The target is an SCP2 sterol-binding domain from a Pedomonas protein, and the binder is an antibody Fv.

Target sequence: MTLAELTEKLRGKAREDLGLRKTIKLDFGNEGIIRFDGTTTPNTVSNDDGPADCTIKVKLADFLDIMTGRKSAQAAFLFGKVRVEGDMGVAMQLSRLVG

Starting design: VH: EVKLEESGGGLVQPGGSMKLSCAASGFDLSYLDMDWVRQSPEKGLEWVAEIKEKMDNYATNYAESVKGRFTISRDDSRSVVYLQMNNLKPEDTGIYYCTGWLALYWGQGTTLTVSS VL: DIVLTQSPASLAVSLGQRATISCRASESTTISDGSALNWFQQKAGQPPKFLIYAVTRRASGVPARFSGSGSGTDFSLIIHPVEEDDTAVYFCQQYHNNVFTFGGGTKLEIK

The two are predicted to dock like this:
């Protein structure tokens, strides 16, 4: 799954108004960025860089494994595959966006 | 703000039973693995039990010292985790902490004393 | 099961100096996904507080004077410069195959 395909999948989920009311940035490094804005109506998703309440740094491949259930998000954090900057409480709610 | 609050500890005689509760707020419990960890002067910090999130079918794991006597459970709709403790022994005495996100978050603890 | 052995059991350090706390694992904690060797701080009358994860990563709000290092079986927590507020017991902890184990703790005092 490419960044563009993942972005469109998440944009579809965002139309459901997930109740997050926060901004999340998925930072895949050289593979790009997905930014979710839960503060807007409707919620929006973009590939633009910018500030967010929570930034999650992870490789795209690892994120896709987490999203499909092949890896535990919690274990990936503990083993250092996922880095969280900002509001950890928001990071713990990420599954509302991906699930 | 993430918050975990344990309750249900107290004094109990050997062979007795006790049920601990952990109320969670500030996050959605259904997306987290949850654990109980206990602490005593003699043994220090000791992991007790784990219950996985819904995606992992609420699978449970137990320390060998408590297998068959303790049962961890959860009610995600009420944001509560439980620990049912049966056939209690003096060595189960300690402070019991509820932890989330693989021990990133800890409650204040509830004290269990097993003594005659 | 991985046994964690901490040393020293207690340590007294002058204000502003360096404290070094060691944690040795009975087996390598490194797997293909890295190593889940963590450090916790516990002050008197309080629950443990998450300090360092994944060997070197500071948890949110943890001052830069706390750092972690190590690999394989040998790990260290370094506090430099030591401040009065650092009086606590420090625990290492690892997670492997759905099992947590903890070190025995190291008591740090400011002399």

The site is largely hydrophobic: one helix presents Q74, F77, L78 and F79, and another presents M88, M92 and S95. Antibody residues carry H: or L: for the heavy or light chain, target residues have no prefix, and numbering runs sequentially along each chain. Every structure and binding outcome here is computed, not measured.

## Step 1: CDR-L1 and CDR-L2

We begin with L:G34->M, L:A36->S and L:S60->K. L:G34 grazes F79 and K81, L:A36 rests against L78 and F79, and L:S60 brushes G86. Introducing these mutations lowers the predicted affinity. The model cannot place the antibody reliably, so contacts offer no explanation and no single mutation can be blamed.

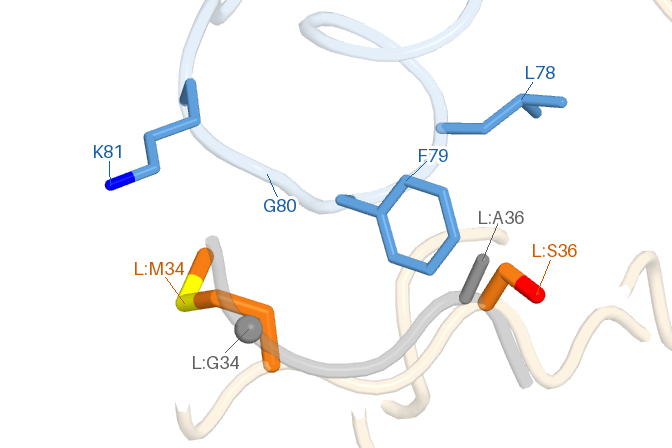
L:A36->S and L:G34->M near L78, F79 and K81, with old side chains gray, new ones orange and target residues blue. Dashes in these pictures mark polar contacts in a single prediction; a bond that most other predictions lack is treated as absent in the text.

## Step 2: CDR-H3

Next come H:W101->F and H:L102->M. The tryptophan lies against Q74, F77 and M92, the leucine against Q74, A75 and L78. Modeled together, they appear to leave binding unaffected. Both keep their partners, H:F101 adds M88, and H:Y31 gains a backbone hydrogen bond with Q74. These similar hydrophobic side chains probably do much the same job, though opposing effects could cancel.

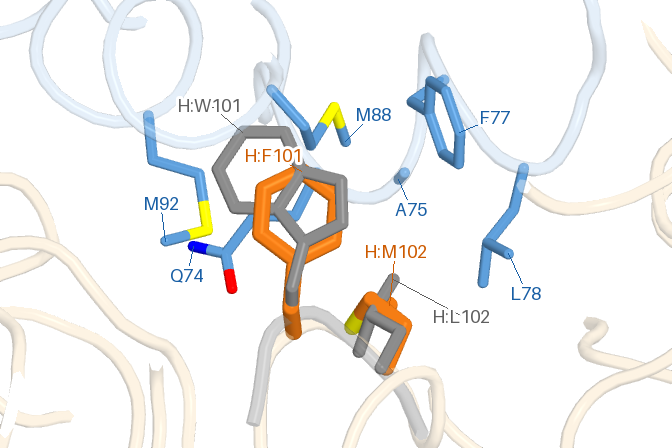
H:W101->F and H:L102->M with Q74, A75, F77, L78, M88 and M92.

## Step 3: L:I31

L:I31->Q replaces a side chain that leans on F79. The mutation is predicted to leave binding unchanged. Glutamine still meets the ring, perhaps because its methylenes supply enough nonpolar surface.

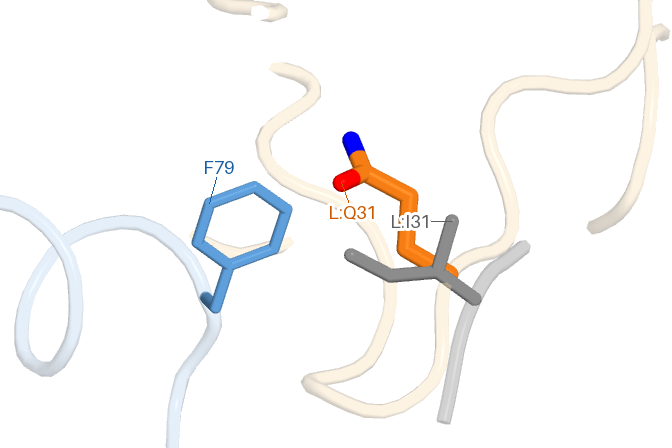
L:I31->Q beside F79.

## Step 4: L:D33 and L:S35

L:D33->Y and L:S35->M alter two peripheral residues, the aspartate skimming K81 and the serine L78 and F79. This variant is predicted to show weaker binding than the best design so far, still the starting one. Yet L:Y33 settles against F79 and K81, L:M35 stays marginal, and H:L32 and H:M55 pick up Q74 and G69. The contacts do not explain the loss.

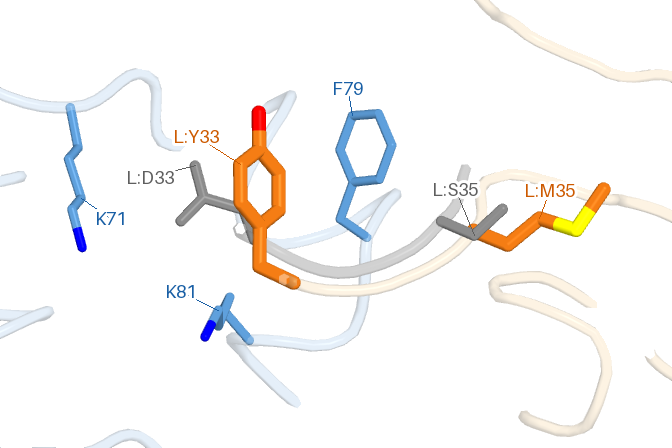
L:D33->Y and L:S35->M near K71, F79 and K81.

## Step 5: CDR-H1 and CDR-H2

H:L32->V shortens a residue touching M92, while H:D56->F replaces one with no stable contact. Introducing the pair raises the predicted affinity, and both are carried forward. H:V32 only grazes Q74, but H:F56 lies against S72, and L:F50 gains L78. The ring may usefully extend the interface, although its effect cannot be separated from the valine's.

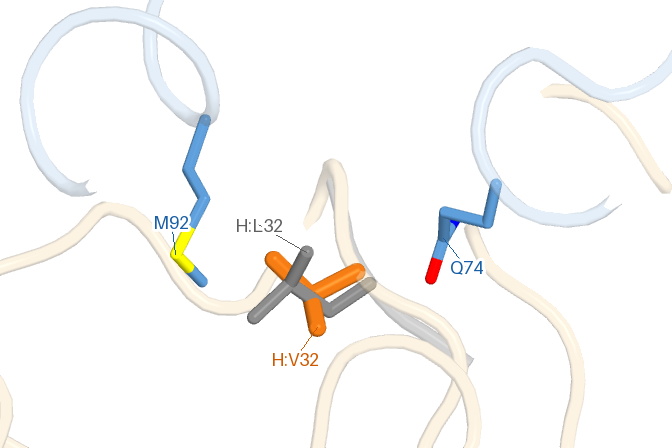
H:L32->V with Q74 and M92.

## Step 6: H:F56 and L:Y95

H:F56->V and L:Y95->L remove rings that contact S72 and F79, respectively. In the model, this appears to impair binding. H:V56 loses its hold, L:L95 only brushes A75, L78 and F79, and the hydrogen bond from H:E53 to Q74 disappears. H:D28 gains a salt bridge with R96 and H:M55 reaches G99, evidently without compensating. The smaller side chains probably lack the reach of the rings, though either could be responsible.

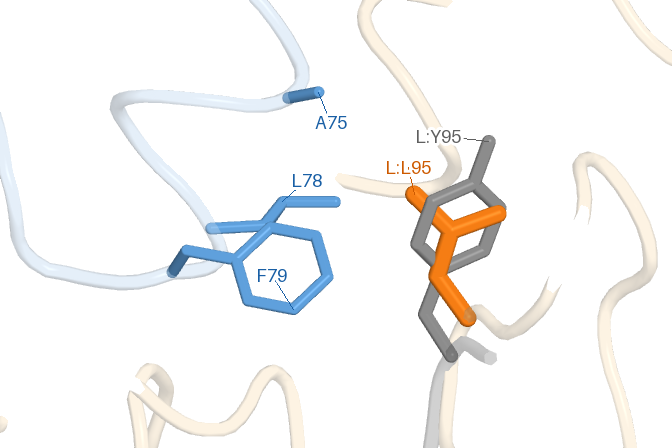
L:Y95->L facing A75, L78 and F79.

## Step 7: H:D33

H:D33->N neutralizes a residue that sits against Q74 and shares a backbone hydrogen bond with it. The calculation predicts no real change in binding. Asparagine keeps both interactions, suggesting that the charge matters little here.

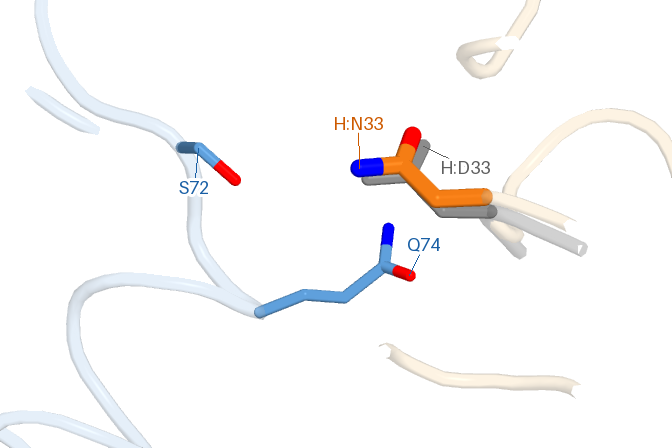
H:D33->N beside S72 and Q74.

## Step 8: Position 33 in both chains

H:D33->Q lengthens that same neighbor of Q74, and L:D33->N changes the aspartate skimming K81. The variant is expected to bind on par with the best design so far. H:Q33 keeps the backbone hydrogen bond but loses the packing, while L:N33 hydrogen-bonds to K81. Neither charge seems essential.

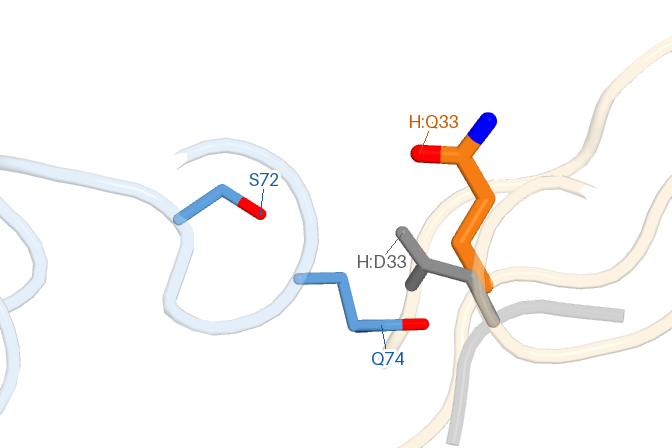
H:D33->Q beside S72 and Q74.

## Step 9: H:L102

H:L102->M now comes alone, replacing the leucine against Q74, A75 and L78. Introducing it raises the predicted affinity, and it is carried forward. Methionine touches the same residues, and H:D28 forms a salt bridge with R96. A flexible, unbranched chain may fit this helix better, though the local contacts do not show why. In step 2, H:W101->F or the different background may have masked the benefit.

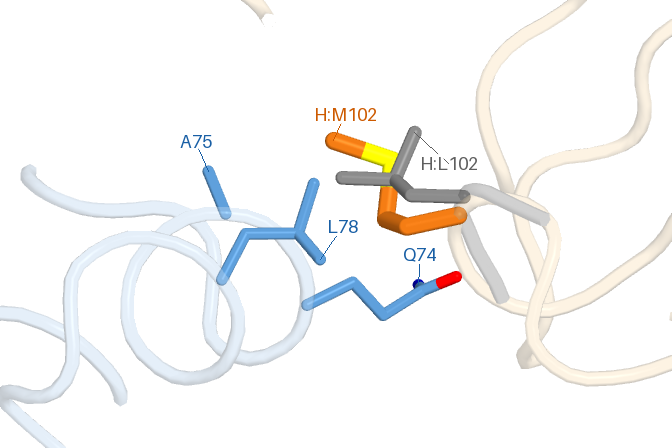
H:L102->M against Q74, A75 and L78.

## Step 10: CDR-H2, CDR-H3 and CDR-L1

This step combines H:M55->R, H:Y105->N and L:D33->G. H:M55 lightly touches I66 through G69, H:Y105 contacts M92, and L:D33 by now rests against K81. Modeled together, they appear to enhance binding, and all three are carried forward.

H:R55 hydrogen-bonds to S95 and the backbone of I66, while H:N105 and L:G33 make no lasting contact. Q74 trades its hydrogen bonds with H:D33 and H:E53 for one with H:E50. H:W101 gains A73, H:A103 gains F77, and H:F27 leaves M92. Arginine's length and multiple donors suit bridging two helices, making it a plausible contributor, but the other mutations may have helped the interface resettle.

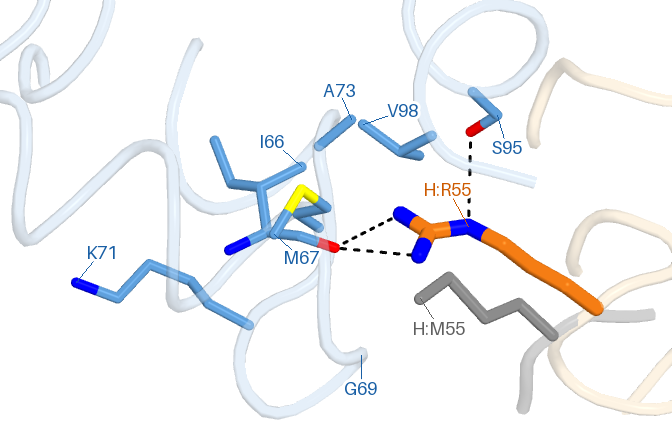
H:M55->R among I66, M67, G69 and S95.

## Step 11: L:T29 and L:S35

L:T29->I and L:S35->K change residues that both brush F79, the serine also skimming L78. The pair is predicted to leave binding unchanged. L:I29 makes no stable contact and L:K35 only grazes F79, so both are probably too peripheral to matter much.

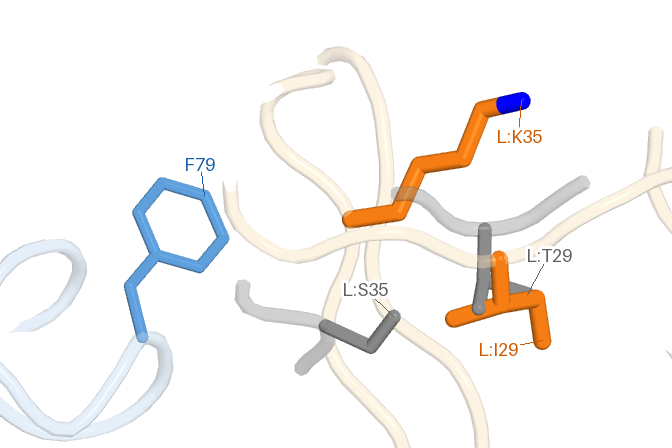
L:S35->K and L:T29->I near F79, with the old binder laid onto the new pose.

## Step 12: H:Y31 and L:R57

H:Y31->S removes a ring lying against S95 and R96. L:R57->K replaces an arginine that contacts R83 and hydrogen-bonds to the G80 backbone. This variant is expected to bind about as well as the best design so far. H:S31 just reaches S95, and L:K57 touches G80 and R83 without the hydrogen bond, its charge close to the like charge of R83. L:A54 gains F79 while H:A103 loses M88. The original contacts seem dispensable, or their loss is offset.

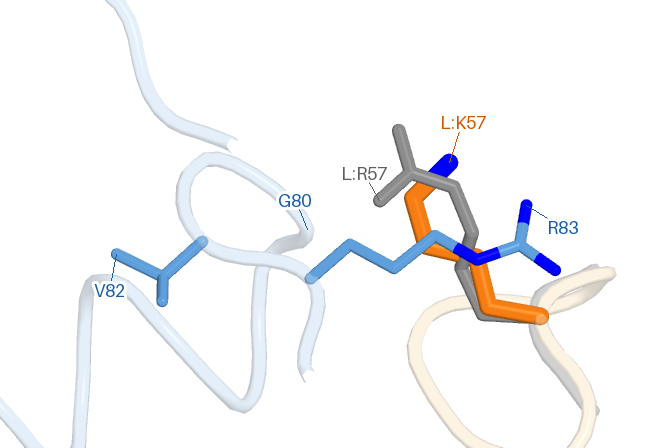
L:R57->K near G80, V82 and R83.

## Step 13: L:S35

L:S35->K is made alone, at the serine skimming L78 and F79. Introducing it keeps the predicted affinity about where it was. Lysine touches both just as lightly, probably leaving its charge in solvent.

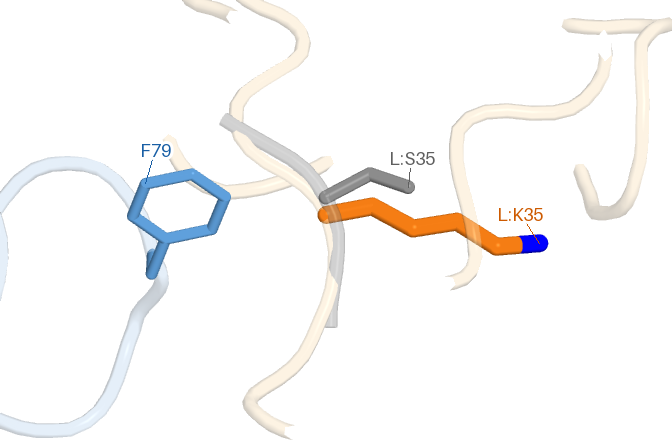
L:S35->K near F79.

## Step 14: H:D33, L:S35 and L:R57

Here L:S35->K, on the fringe of L78 and F79, joins H:D33->W and L:R57->I. The aspartate contacts Q74, and the arginine holds G80 and R83. In the model, the combination appears to impair binding.

H:W33 spreads over Q74, A75 and L78, L:K35 stays marginal, and L:I57 keeps only R83. H:F27 and H:L104 gain hydrophobic contacts, but H:E50 loses its hydrogen bond to Q74, H:F56 loses G69 and H:W101 loses A73. Since the lysine alone makes little difference, suspicion falls on the other two. Tryptophan may crowd Q74 where smaller polar residues fit, though the isoleucine cannot be excluded.

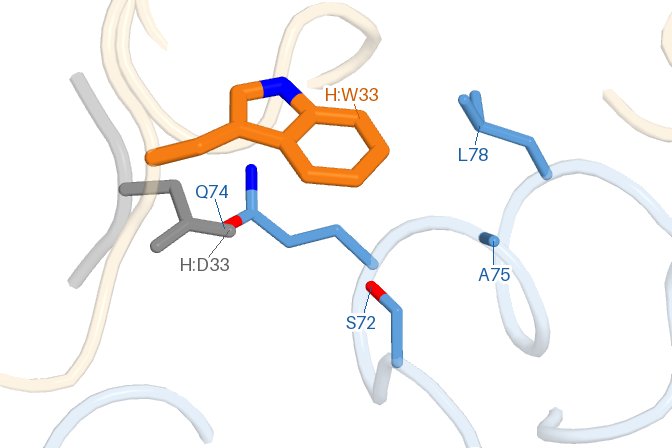
H:D33->W with S72, Q74, A75 and L78.

## Step 15: H:Y31, H:W101 and L:S60

The mutations are H:Y31->L, H:W101->D and L:S60->P. H:Y31 contacts S95 and R96, H:W101 nestles among A73, Q74, F77, M88 and M92, and L:S60 hydrogen-bonds to the G86 backbone. Together they are predicted to weaken binding severely.

H:D101 makes no stable contact, and H:V32, H:D33 and H:A103 lose M92, Q74 and F77, respectively. H:L31 keeps S95, and L:P60 trades its hydrogen bond for contacts with V84, E85, G86 and M88. H:V2 and H:F27 reach M92, and H:R55 touches G69. The likeliest cause, though not isolated, is replacing a large ring with a small, charged side chain in a hydrophobic hollow.

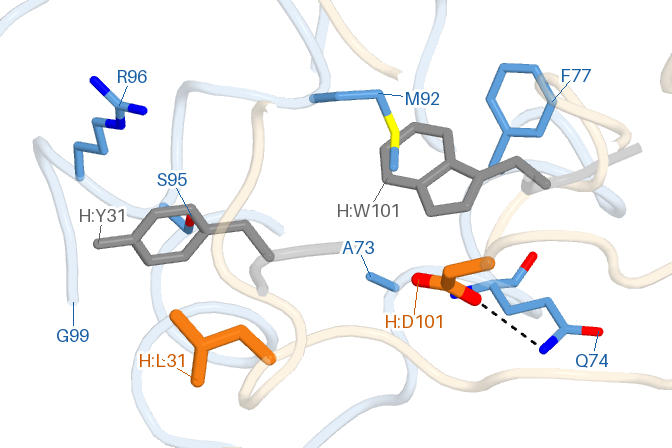
H:W101->D and H:Y31->L with A73, Q74, F77, M92, S95 and R96.

## The best design

The best design is the one from step 10, carrying H:L32->V, H:M55->R, H:D56->F, H:L102->M, H:Y105->N and L:D33->G. Its interface is modeled with confidence, and it is predicted to bind far better than the start.

Final design: VH: EVKLEESGGGLVQPGGSMKLSCAASGFDLSYVDMDWVRQSPEKGLEWVAEIKEKRFNYATNYAESVKGRFTISRDDSRSVVYLQMNNLKPEDTGIYYCTGWMALNWGQGTTLTVSS VL: DIVLTQSPASLAVSLGQRATISCRASESTTISGGSALNWFQQKAGQPPKFLIYAVTRRASGVPARFSGSGSGTDFSLIIHPVEEDDTAVYFCQQYHNNVFTFGGGTKLEIK

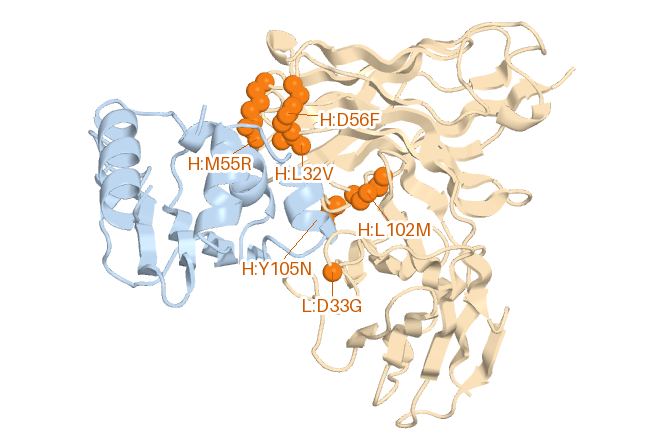
The whole final complex, with the target pale blue, the binder pale orange and side chains that differ from the start as orange spheres.

## What this target wants

The predictions favor a hydrophobic center, with a large aromatic at H:101 against F77, M88 and M92. H:V32, H:A103 and H:L104 surround it, while L:F50 and L:Y53 cover F77, and L:I31, L:A36, L:Y95 and L:F100 cover L78 and F79. Methionine at H:102 is the only improvement shown in isolation, although it is not among the firm contacts of the final model.

At the edges, the favored design has an aromatic at H:56 against G69 and S72, and a long hydrogen-bond donor at H:55 reaching I66 and S95. H:E50 bonds to Q74, H:E53 to S95 and L:S60 to the G86 backbone, while H:D28 pairs with R96. H:33 accepts modest polar side chains, and L:29, L:31, L:35 and H:31 seem fairly tolerant.

The predictions argue against aspartate at H:101 and, more tentatively, against bulk at H:33, shrinking H:56 and L:95 together, or enlarging L:33 and L:35 together. These warnings all come from combined mutations, and several such variants gain contacts while losing predicted affinity, so more contact alone is a poor guide.